# Mutating a minibinder against a Bosea nickel resistance protein

The target is a nickel resistance protein from Bosea.

Target sequence: MSHGMNPDIIKRLRRAQGHLGTVVGMVETGRDVPDVVQQLQAVEKALEKVKELLIFDHIEHHLFDHGQAATPEMRRTIDGLKALTKYL

Starting binder sequence: SEELEAEVEALEEAEEAEEAAEAELGGPEAALLRFVRAELRFVRRKVARMDVRSPRGIRKAKKSLEELKERSKRRIMRALVRFLRVLDRKA

The two are predicted to dock like this:
Amino acid sequence: MSHGMNPDIIKRLRRAQGHLGTVVGMVETGRDVPDVVQQLQAVEKALEKVKELLIFDHIEHHLFDHGQAATPEMRRTIDGLKALTKYL
Amino acid sequence: SEELEAEVEALEEAEEAEEAAEAELGGPEAALLRFVRAELRFVRRKVARMDVRSPRGIRKAKKSLEELKERSKRRIMRALVRFLRVLDRKA
Repeated sequence: MSHGMNPDIIKRLRRAQGHLGTVVGMVETGRDVPDVVQQLQAVEKALEKVKELLIFDHIEHHLFDHGQAATPEMRRTIDGLKALTKYL
Repeated sequence: SEELEAEVEALEEAEEAEEAAEAELGGPEAALLRFVRAELRFVRRKVARMDVRSPRGIRKAKKSLEELKERSKRRIMRALVRFLRVLDRKA
């Protein structure tokens, strides 16, 4: 199932894209490597968050879009995994 | 330290929650939760062995904990991707 209309995911991707553009500029202008790496690490973290959102959004759509309400046990499980990845 | 003790307690609570959920589920869902629980146990055991007798030991332990949490998060996310493939095949 294609994953189309989560505007938060697109917004985060666009923000990460802009931030990466800043990092490119830092390299082009010869900024110190530790500063460049620090900013690149921030971009990596932003992209990891997008991956997390995509995965859980896909799981939820799969569980709900197949004509069955997710069981209470599965809903608790998914919510628990979301909370866990946020804690980590 | 008080902060590291709170982290150990949080990991223990998370392990218990995953165990309870695993008991209610079967198949690939249970396998996913067993993997997640093993990751949490690994972090908890590592934190429990950290030296917290000095300010330097505490700072090092906190840094190590953050690194362990990031490692486990990446491993759990990879396991979730594998789980998506299982869900897609069942659909």

All structures and binding outcomes here are computed, not measured, and may be mistaken.

## Leu11Val + Leu84Thr

Is this variant predicted to improve on the template, the best binder so far?

Result: No, it is a large step backward.

The binder's Leu84, in helix 3, packs against target Ile55, His58 and Ile59, while Leu11 in helix 1 only grazes target Tyr87. The variant has no reliable docked position. A small, polar threonine may cover the isoleucines poorly, though either mutation could be responsible.

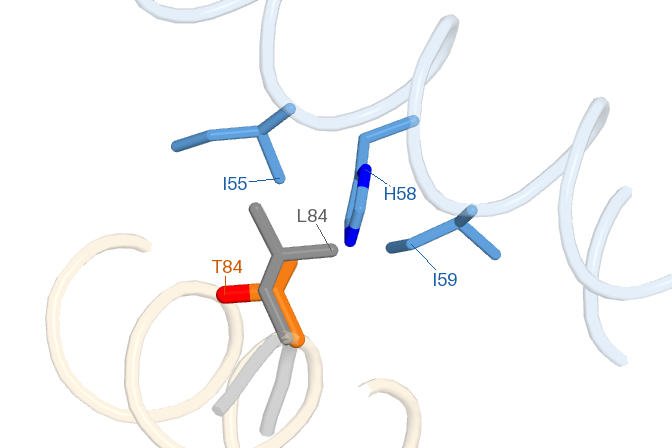
Leu84Thr beside target Ile55, His58 and Ile59, with the old side chain gray, the new one orange and target residues blue. These views use one predicted model apiece and draw its polar contacts as dashes; the text follows the consensus of the predictions, so the two can differ.

## Lys69Arg + Lys73Asn

Does this pair give the target a stronger predicted partner?

Result: No, a much weaker one.

In helix 3, Lys69 rests on target Tyr87 and Leu88. Lys73 forms a salt bridge with target Glu52, hydrogen-bonds to the Thr85 backbone and packs against Thr85 and Leu88. Arginine keeps a positive charge, but asparagine lacks both charge and reach, which may be why no convincing complex emerges.

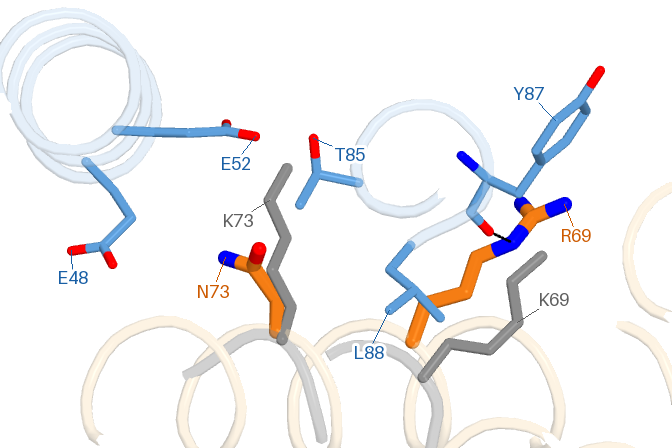
Lys69Arg and Lys73Asn near target Glu52, Thr85, Tyr87 and Leu88.

## Leu80Phe + Leu84Ile

Does this variant improve modelled binding, or is it a liability?

Result: It is a severe liability.

The binder's Leu80 lies against target Ile55 and Phe56, a helical turn from Leu84. Both replacements are hydrophobic, yet the docking becomes uncertain. Shape may matter here, and the bulky phenylalanine could crowd the site.

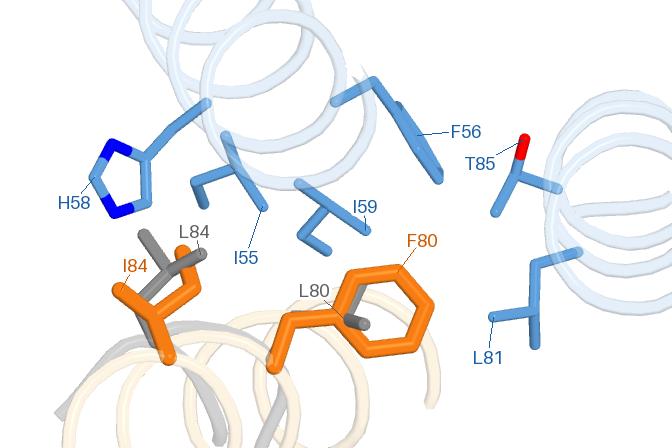
Leu80Phe and Leu84Ile beside target Ile55, Phe56, His58 and Ile59.

## Leu33Ile + Leu80Lys

Is predicted binding up, down or flat after these mutations?

Result: Down, by a wide margin.

Leu33, in helix 2, packs against target Thr77 and Leu81. Isoleucine reshapes that side chain, while Lys80 brings a charge to where leucine met target Ile55 and Phe56. Burying a charge is costly and could explain the lack of a dependable binding mode.

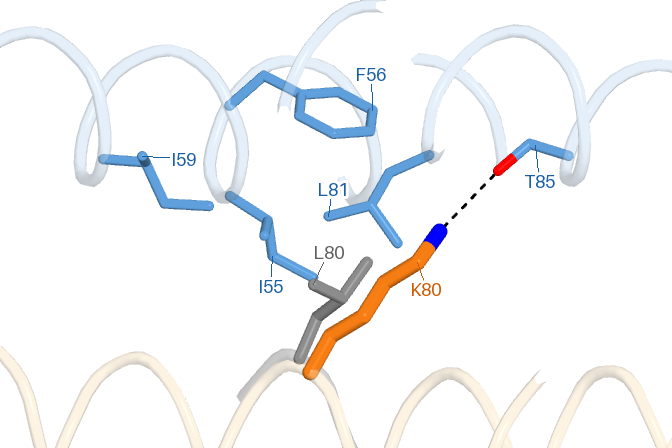
Leu80Lys near target Ile55, Phe56, Ile59 and Leu81.

## Glu18Met + Met77Leu

Does this pair reduce the binder's predicted affinity?

Result: No, it raises it, and the variant becomes the template.

Met77 in helix 3 packs against target Glu52, whereas Leu77 also reaches Glu48 and Ile55. Leucine seems to suit the isoleucine and the carbon stems of the glutamates. Position 18 in helix 1 hardly meets the target before or after, though losing its charge near target Leu81 might also help.

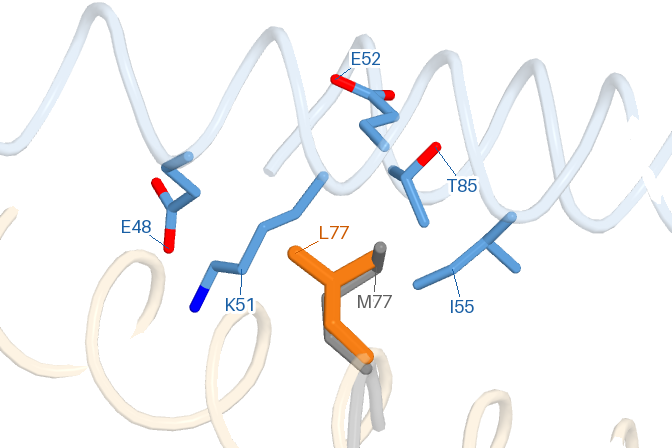
Met77Leu among target Glu48, Lys51, Glu52 and Ile55.

## Leu11Ala + Leu25Glu

Do these mutations affect how the binder is predicted to bind?

Result: They seem to, as binding weakens sharply.

Leu25, in the loop after helix 1, sits on target Thr77, and glutamate makes that nonpolar side chain acidic. Alanine shortens Leu11, which has little target contact but might support the binder's fold. The model finds no trustworthy placement.

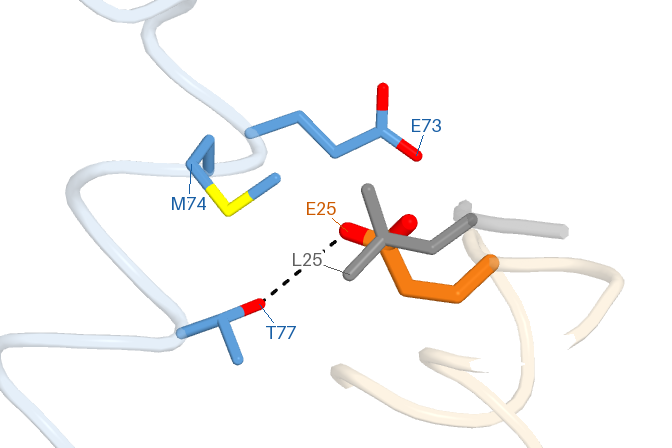
Leu25Glu near target Glu73, Met74 and Thr77.

## Leu33Ile + Arg74Pro

Is this variant expected to be an advance on the template?

Result: No, it is a major setback.

Ile33 loses leucine's steady hold on target Thr77 and Leu81. Pro74, like the arginine, only brushes target Glu48, but proline may distort helix 3. Binder residues Leu11, Ala14 and Ala17 gain packing, while Glu7 loses its hydrogen bond to target Tyr87, Glu29 leaves target Met74 and Val36 leaves target Leu81. The binder appears to shift.

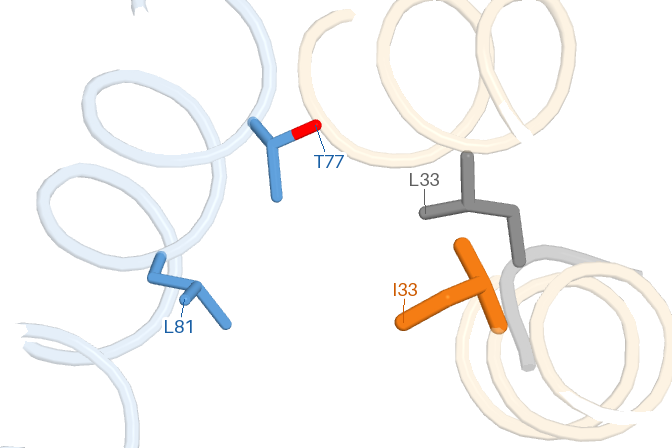
Leu33Ile beside target Thr77 and Leu81.

## Leu11Ala + Lys73Asn

Would the target find a stronger partner in this variant, as modelled?

Result: No, a far weaker one.

No credible complex is found. Asparagine again removes the lysine that links target Glu52 with the Thr85 backbone, and Ala11 trims a residue at the edge of target Tyr87. Both mutations have fared badly in other pairs, so the blame cannot be divided.

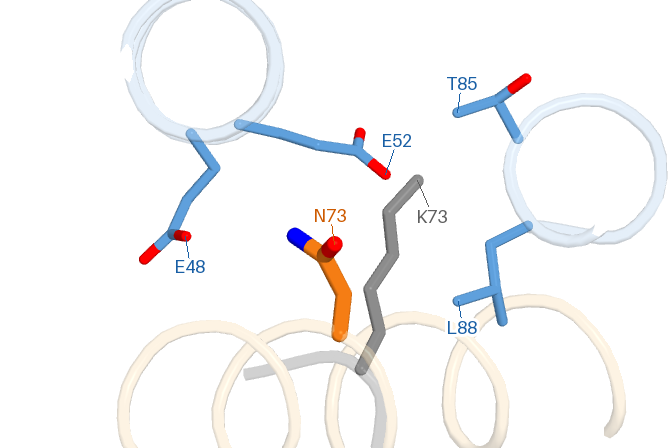
Lys73Asn near target Glu48, Glu52, Thr85 and Leu88.

## Glu29Trp + Asp88Tyr

Is this pair a predicted help to binding, or a liability?

Result: Neither; it is about neutral, and the template stays.

In helix 2, Glu29 touches target Met74, while Trp29 spreads over Leu63, Met74, Thr77 and Ile78. In helix 3, Tyr88 replaces aspartate's hydrogen bond to target His58 with packing. The binder's Ala21 gains target Thr77, but Leu33 loses target Leu81. Gains and losses may cancel.

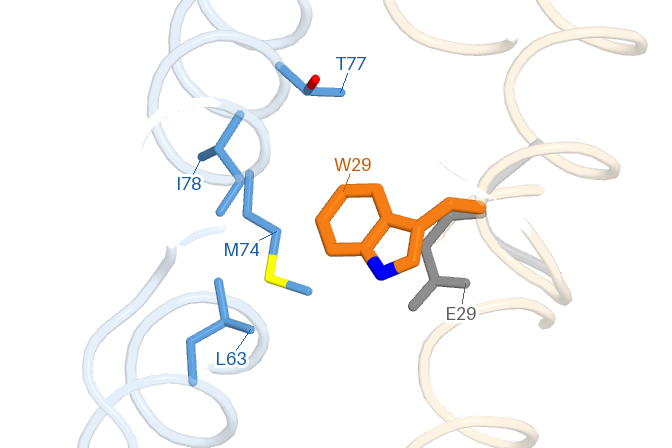
Glu29Trp against target Leu63, Met74, Thr77 and Ile78.

## Leu33Tyr + Lys69Gln

Does computed binding rise, fall or hold level here?

Result: It falls steeply.

Tyrosine puts a large ring and a hydroxyl where Leu33 fits against target Thr77 and Leu81. Glutamine shortens and neutralizes the side chain lying over target Tyr87 and Leu88. Either could spoil the fit, and the binder's placement becomes unreliable.

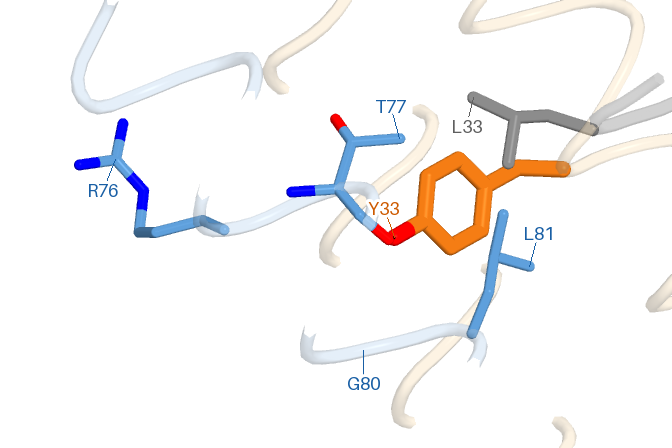
Leu33Tyr near target Arg76, Thr77, Gly80 and Leu81.

## Ala10Lys + Leu77Asp

Do these mutations lower the expected affinity?

Result: Yes, they lower it greatly.

Lys10 in helix 1 packs on target Tyr87, as alanine does. Asp77 gives up leucine's packing on target Glu48, Glu52 and Ile55 and sets a negative charge beside Glu52, so repulsion is a likely cause. Binder Glu24 also loses its salt bridge to target Arg76. New packing by Ala21, Phe83 and Leu87 does not compensate.

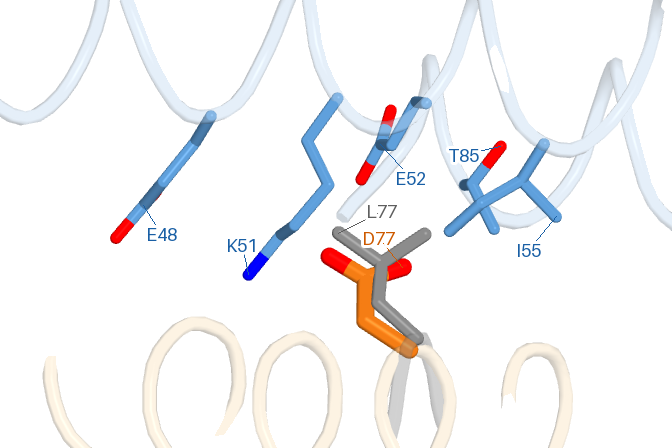
Leu77Asp among target Glu48, Lys51, Glu52 and Ile55.

## Leu40Met + Leu80Met

Does this pair make a difference to predicted binding?

Result: It appears to, with binding much weakened.

Leu40 in helix 2 packs against target Leu84, and Leu80 against target Ile55 and Phe56. Methionine is hydrophobic too, yet no well-defined complex results. Its flexible, unbranched chain may fill one or both sites less snugly.

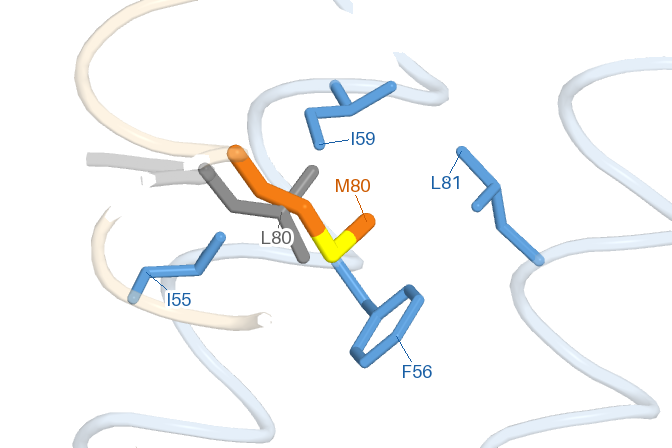
Leu80Met beside target Ile55, Phe56, Ile59 and Leu81.

## Lys69Met + Lys73Tyr

Does this variant outdo the template in the prediction?

Result: No, it falls far behind.

Methionine could plausibly mimic lysine's packing on target Tyr87 and Leu88, but tyrosine cannot form a salt bridge with target Glu52. The docking is again doubtful, consistent with a need for positive charge at binder position 73.

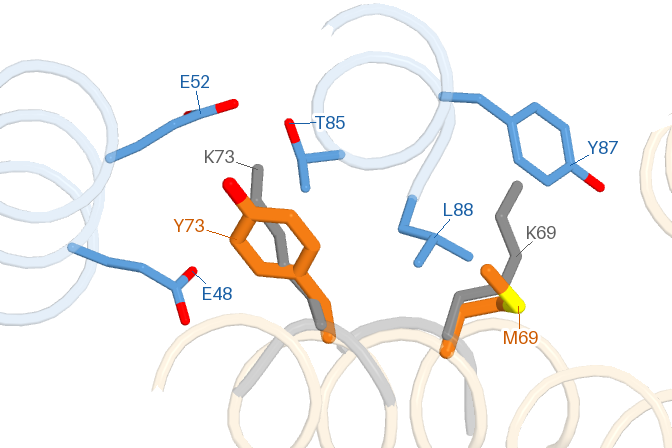
Lys69Met and Lys73Tyr, laid onto the earlier design's pose, near target Glu52, Thr85, Tyr87 and Leu88.

## Glu29Gln + Leu80Ile

Is the target predicted to gain a stronger partner from this pair?

Result: No, it gets a far weaker one.

Gln29 only skims target Met74 and Thr77, where glutamate packs on Met74. Ile80 leaves target Ile55 and Phe56 for Leu81. Isoleucine branches closer to the backbone than leucine, which may keep it from filling the same space.

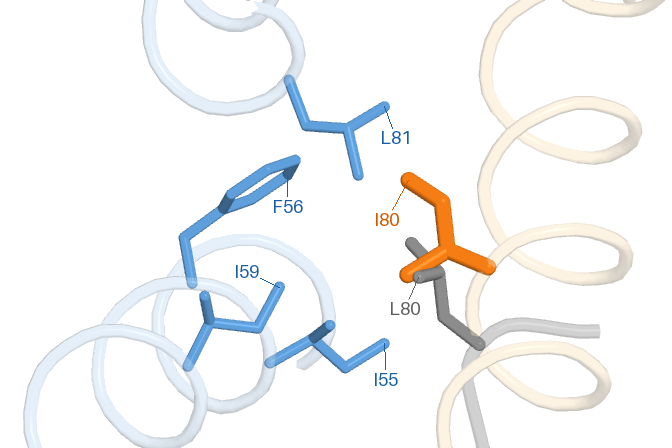
Leu80Ile among target Ile55, Phe56, Ile59 and Leu81.

## Glu29Leu + Leu84Ile

In the model, do these mutations help binding or hinder it?

Result: They help, and the variant becomes the template.

Leu29 packs on target Thr77 instead of Met74, bringing a nonpolar side chain to a largely nonpolar patch. Ile84 keeps leucine's contacts with target Ile55, His58 and Ile59. Binder Phe83 gains packing on target Ile59, and Lys73 on target Glu52. Neither mutation can be credited alone, but Ile84 is evidently tolerated, pointing to Phe80 as the earlier trouble in Leu80Phe + Leu84Ile.

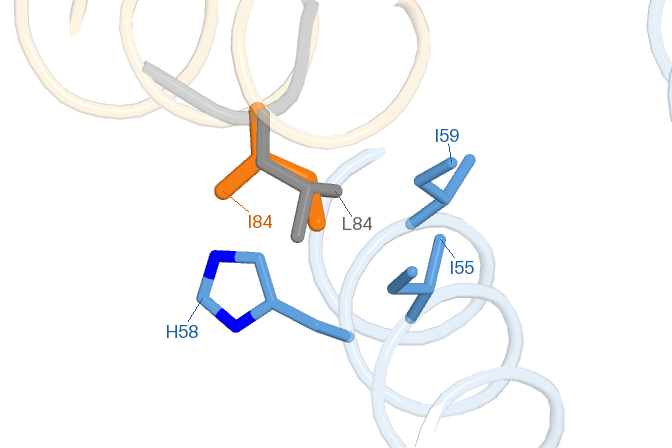
Leu84Ile against target Ile55, His58 and Ile59.

## Ala10Ser + Leu25Asp

Up, down or flat: where does predicted binding go with this pair?

Result: Far down.

Ser10 preserves the packing on target Tyr87. Asp25 loses leucine's contact with target Thr77 and finds no lasting substitute, and binder Lys73 loses its packing on target Glu52. As with Leu25Glu, an acid seems a poor replacement for this loop leucine.

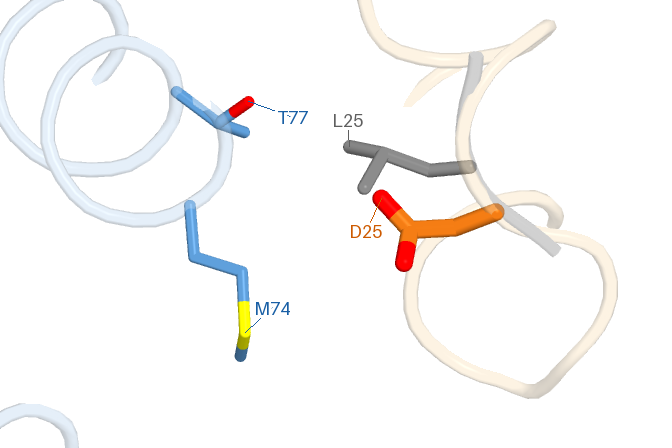
Leu25Asp near target Met74 and Thr77.

## Val36Ile + Lys73Trp

Does this variant cost the binder any predicted affinity?

Result: Yes, a great deal.

In this template, Lys73 forms salt bridges with both Glu48 and Glu52 of the target. Trp73 packs broadly and hydrogen-bonds to Glu52, but forfeits those bridges and the bond to the Thr85 backbone. In helix 2, Ile36 meets target Leu84 where valine meets Leu81. Binder Ala14 and Leu40 gain contacts, while Glu7 lets go of target Tyr87. Extra packing apparently cannot replace the lost polar interactions.

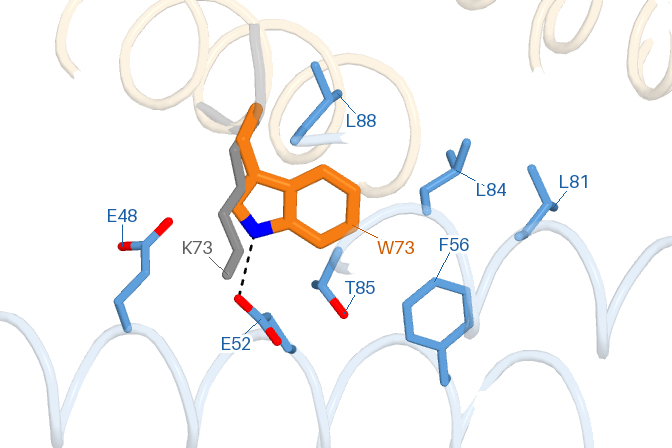
Lys73Trp near target Glu48, Glu52, Leu84, Thr85 and Leu88.

## Glu24Asp + Leu77Lys

Do these mutations alter the modelled binding?

Result: They seem to, as binding weakens.

Asp24, in helix 1, withdraws from target Glu73, whose like charge lies close to the template's Glu24. Lys77 forms a salt bridge and a backbone hydrogen bond with target Glu48 and still packs on Glu52. However, it loses target Ile55, and binder Lys73 loses its packing on Glu52. Nonpolar fit may matter more here than another charge pair.

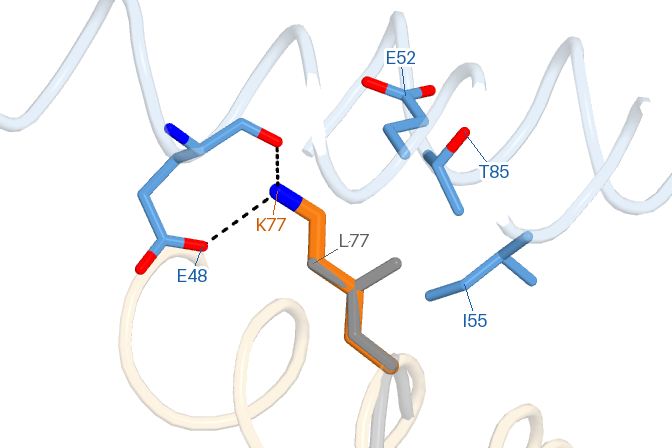
Leu77Lys among target Glu48, Glu52, Ile55 and Thr85.

## The final design

The best design carries Glu18Met + Glu29Leu + Met77Leu + Leu84Ile. It is predicted to bind far better than the starting binder, with a confidently modelled interface.

Final binder sequence: SEELEAEVEALEEAEEAMEAAEAELGGPLAALLRFVRAELRFVRRKVARMDVRSPRGIRKAKKSLEELKERSKRRILRALVRFIRVLDRKA

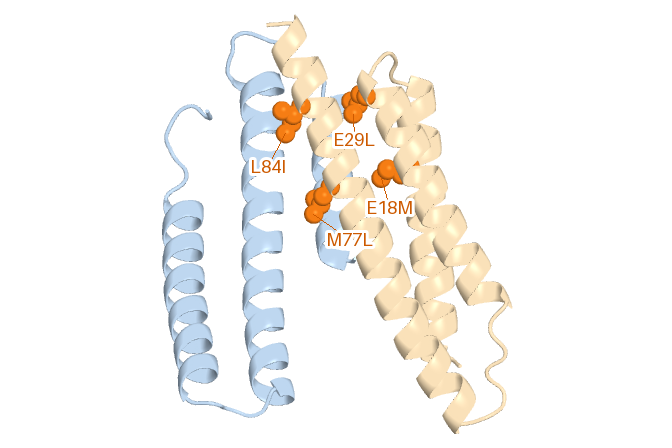
The whole final complex, with the target pale blue, the binder pale orange and side chains that differ from the start as orange spheres.

## What the predictions favor

Because mutations come in pairs, these preferences are inferences.

In binder helix 3, the predictions favor a hydrophobic ridge over target Ile55, Phe56 and Ile59: leucine at 77 and 80 and isoleucine or leucine at 84, supported by Val81, Phe83 and Leu87. Position 80 looks especially selective, since every replacement tried, even a hydrophobic one, is part of a much poorer variant.

They also favor Lys73, which pairs with target Glu48 and Glu52 and bonds to the Thr85 backbone. Binder Lys69, Glu7 and Ala10 flank target Tyr87, and Asp88 hydrogen-bonds to target His58.

Target Thr77, Leu81 and Leu84 are best matched by aliphatic side chains: the binder's Leu25, Leu29, Leu33, Val36 and Leu40.

The predictions disfavor acids at binder position 25, either charge at 77, a polar residue at 84, proline within helix 3, and replacing Leu33, Leu80 or Lys73. Larger side chains that simply touch more of the target bring no reliable predicted gain.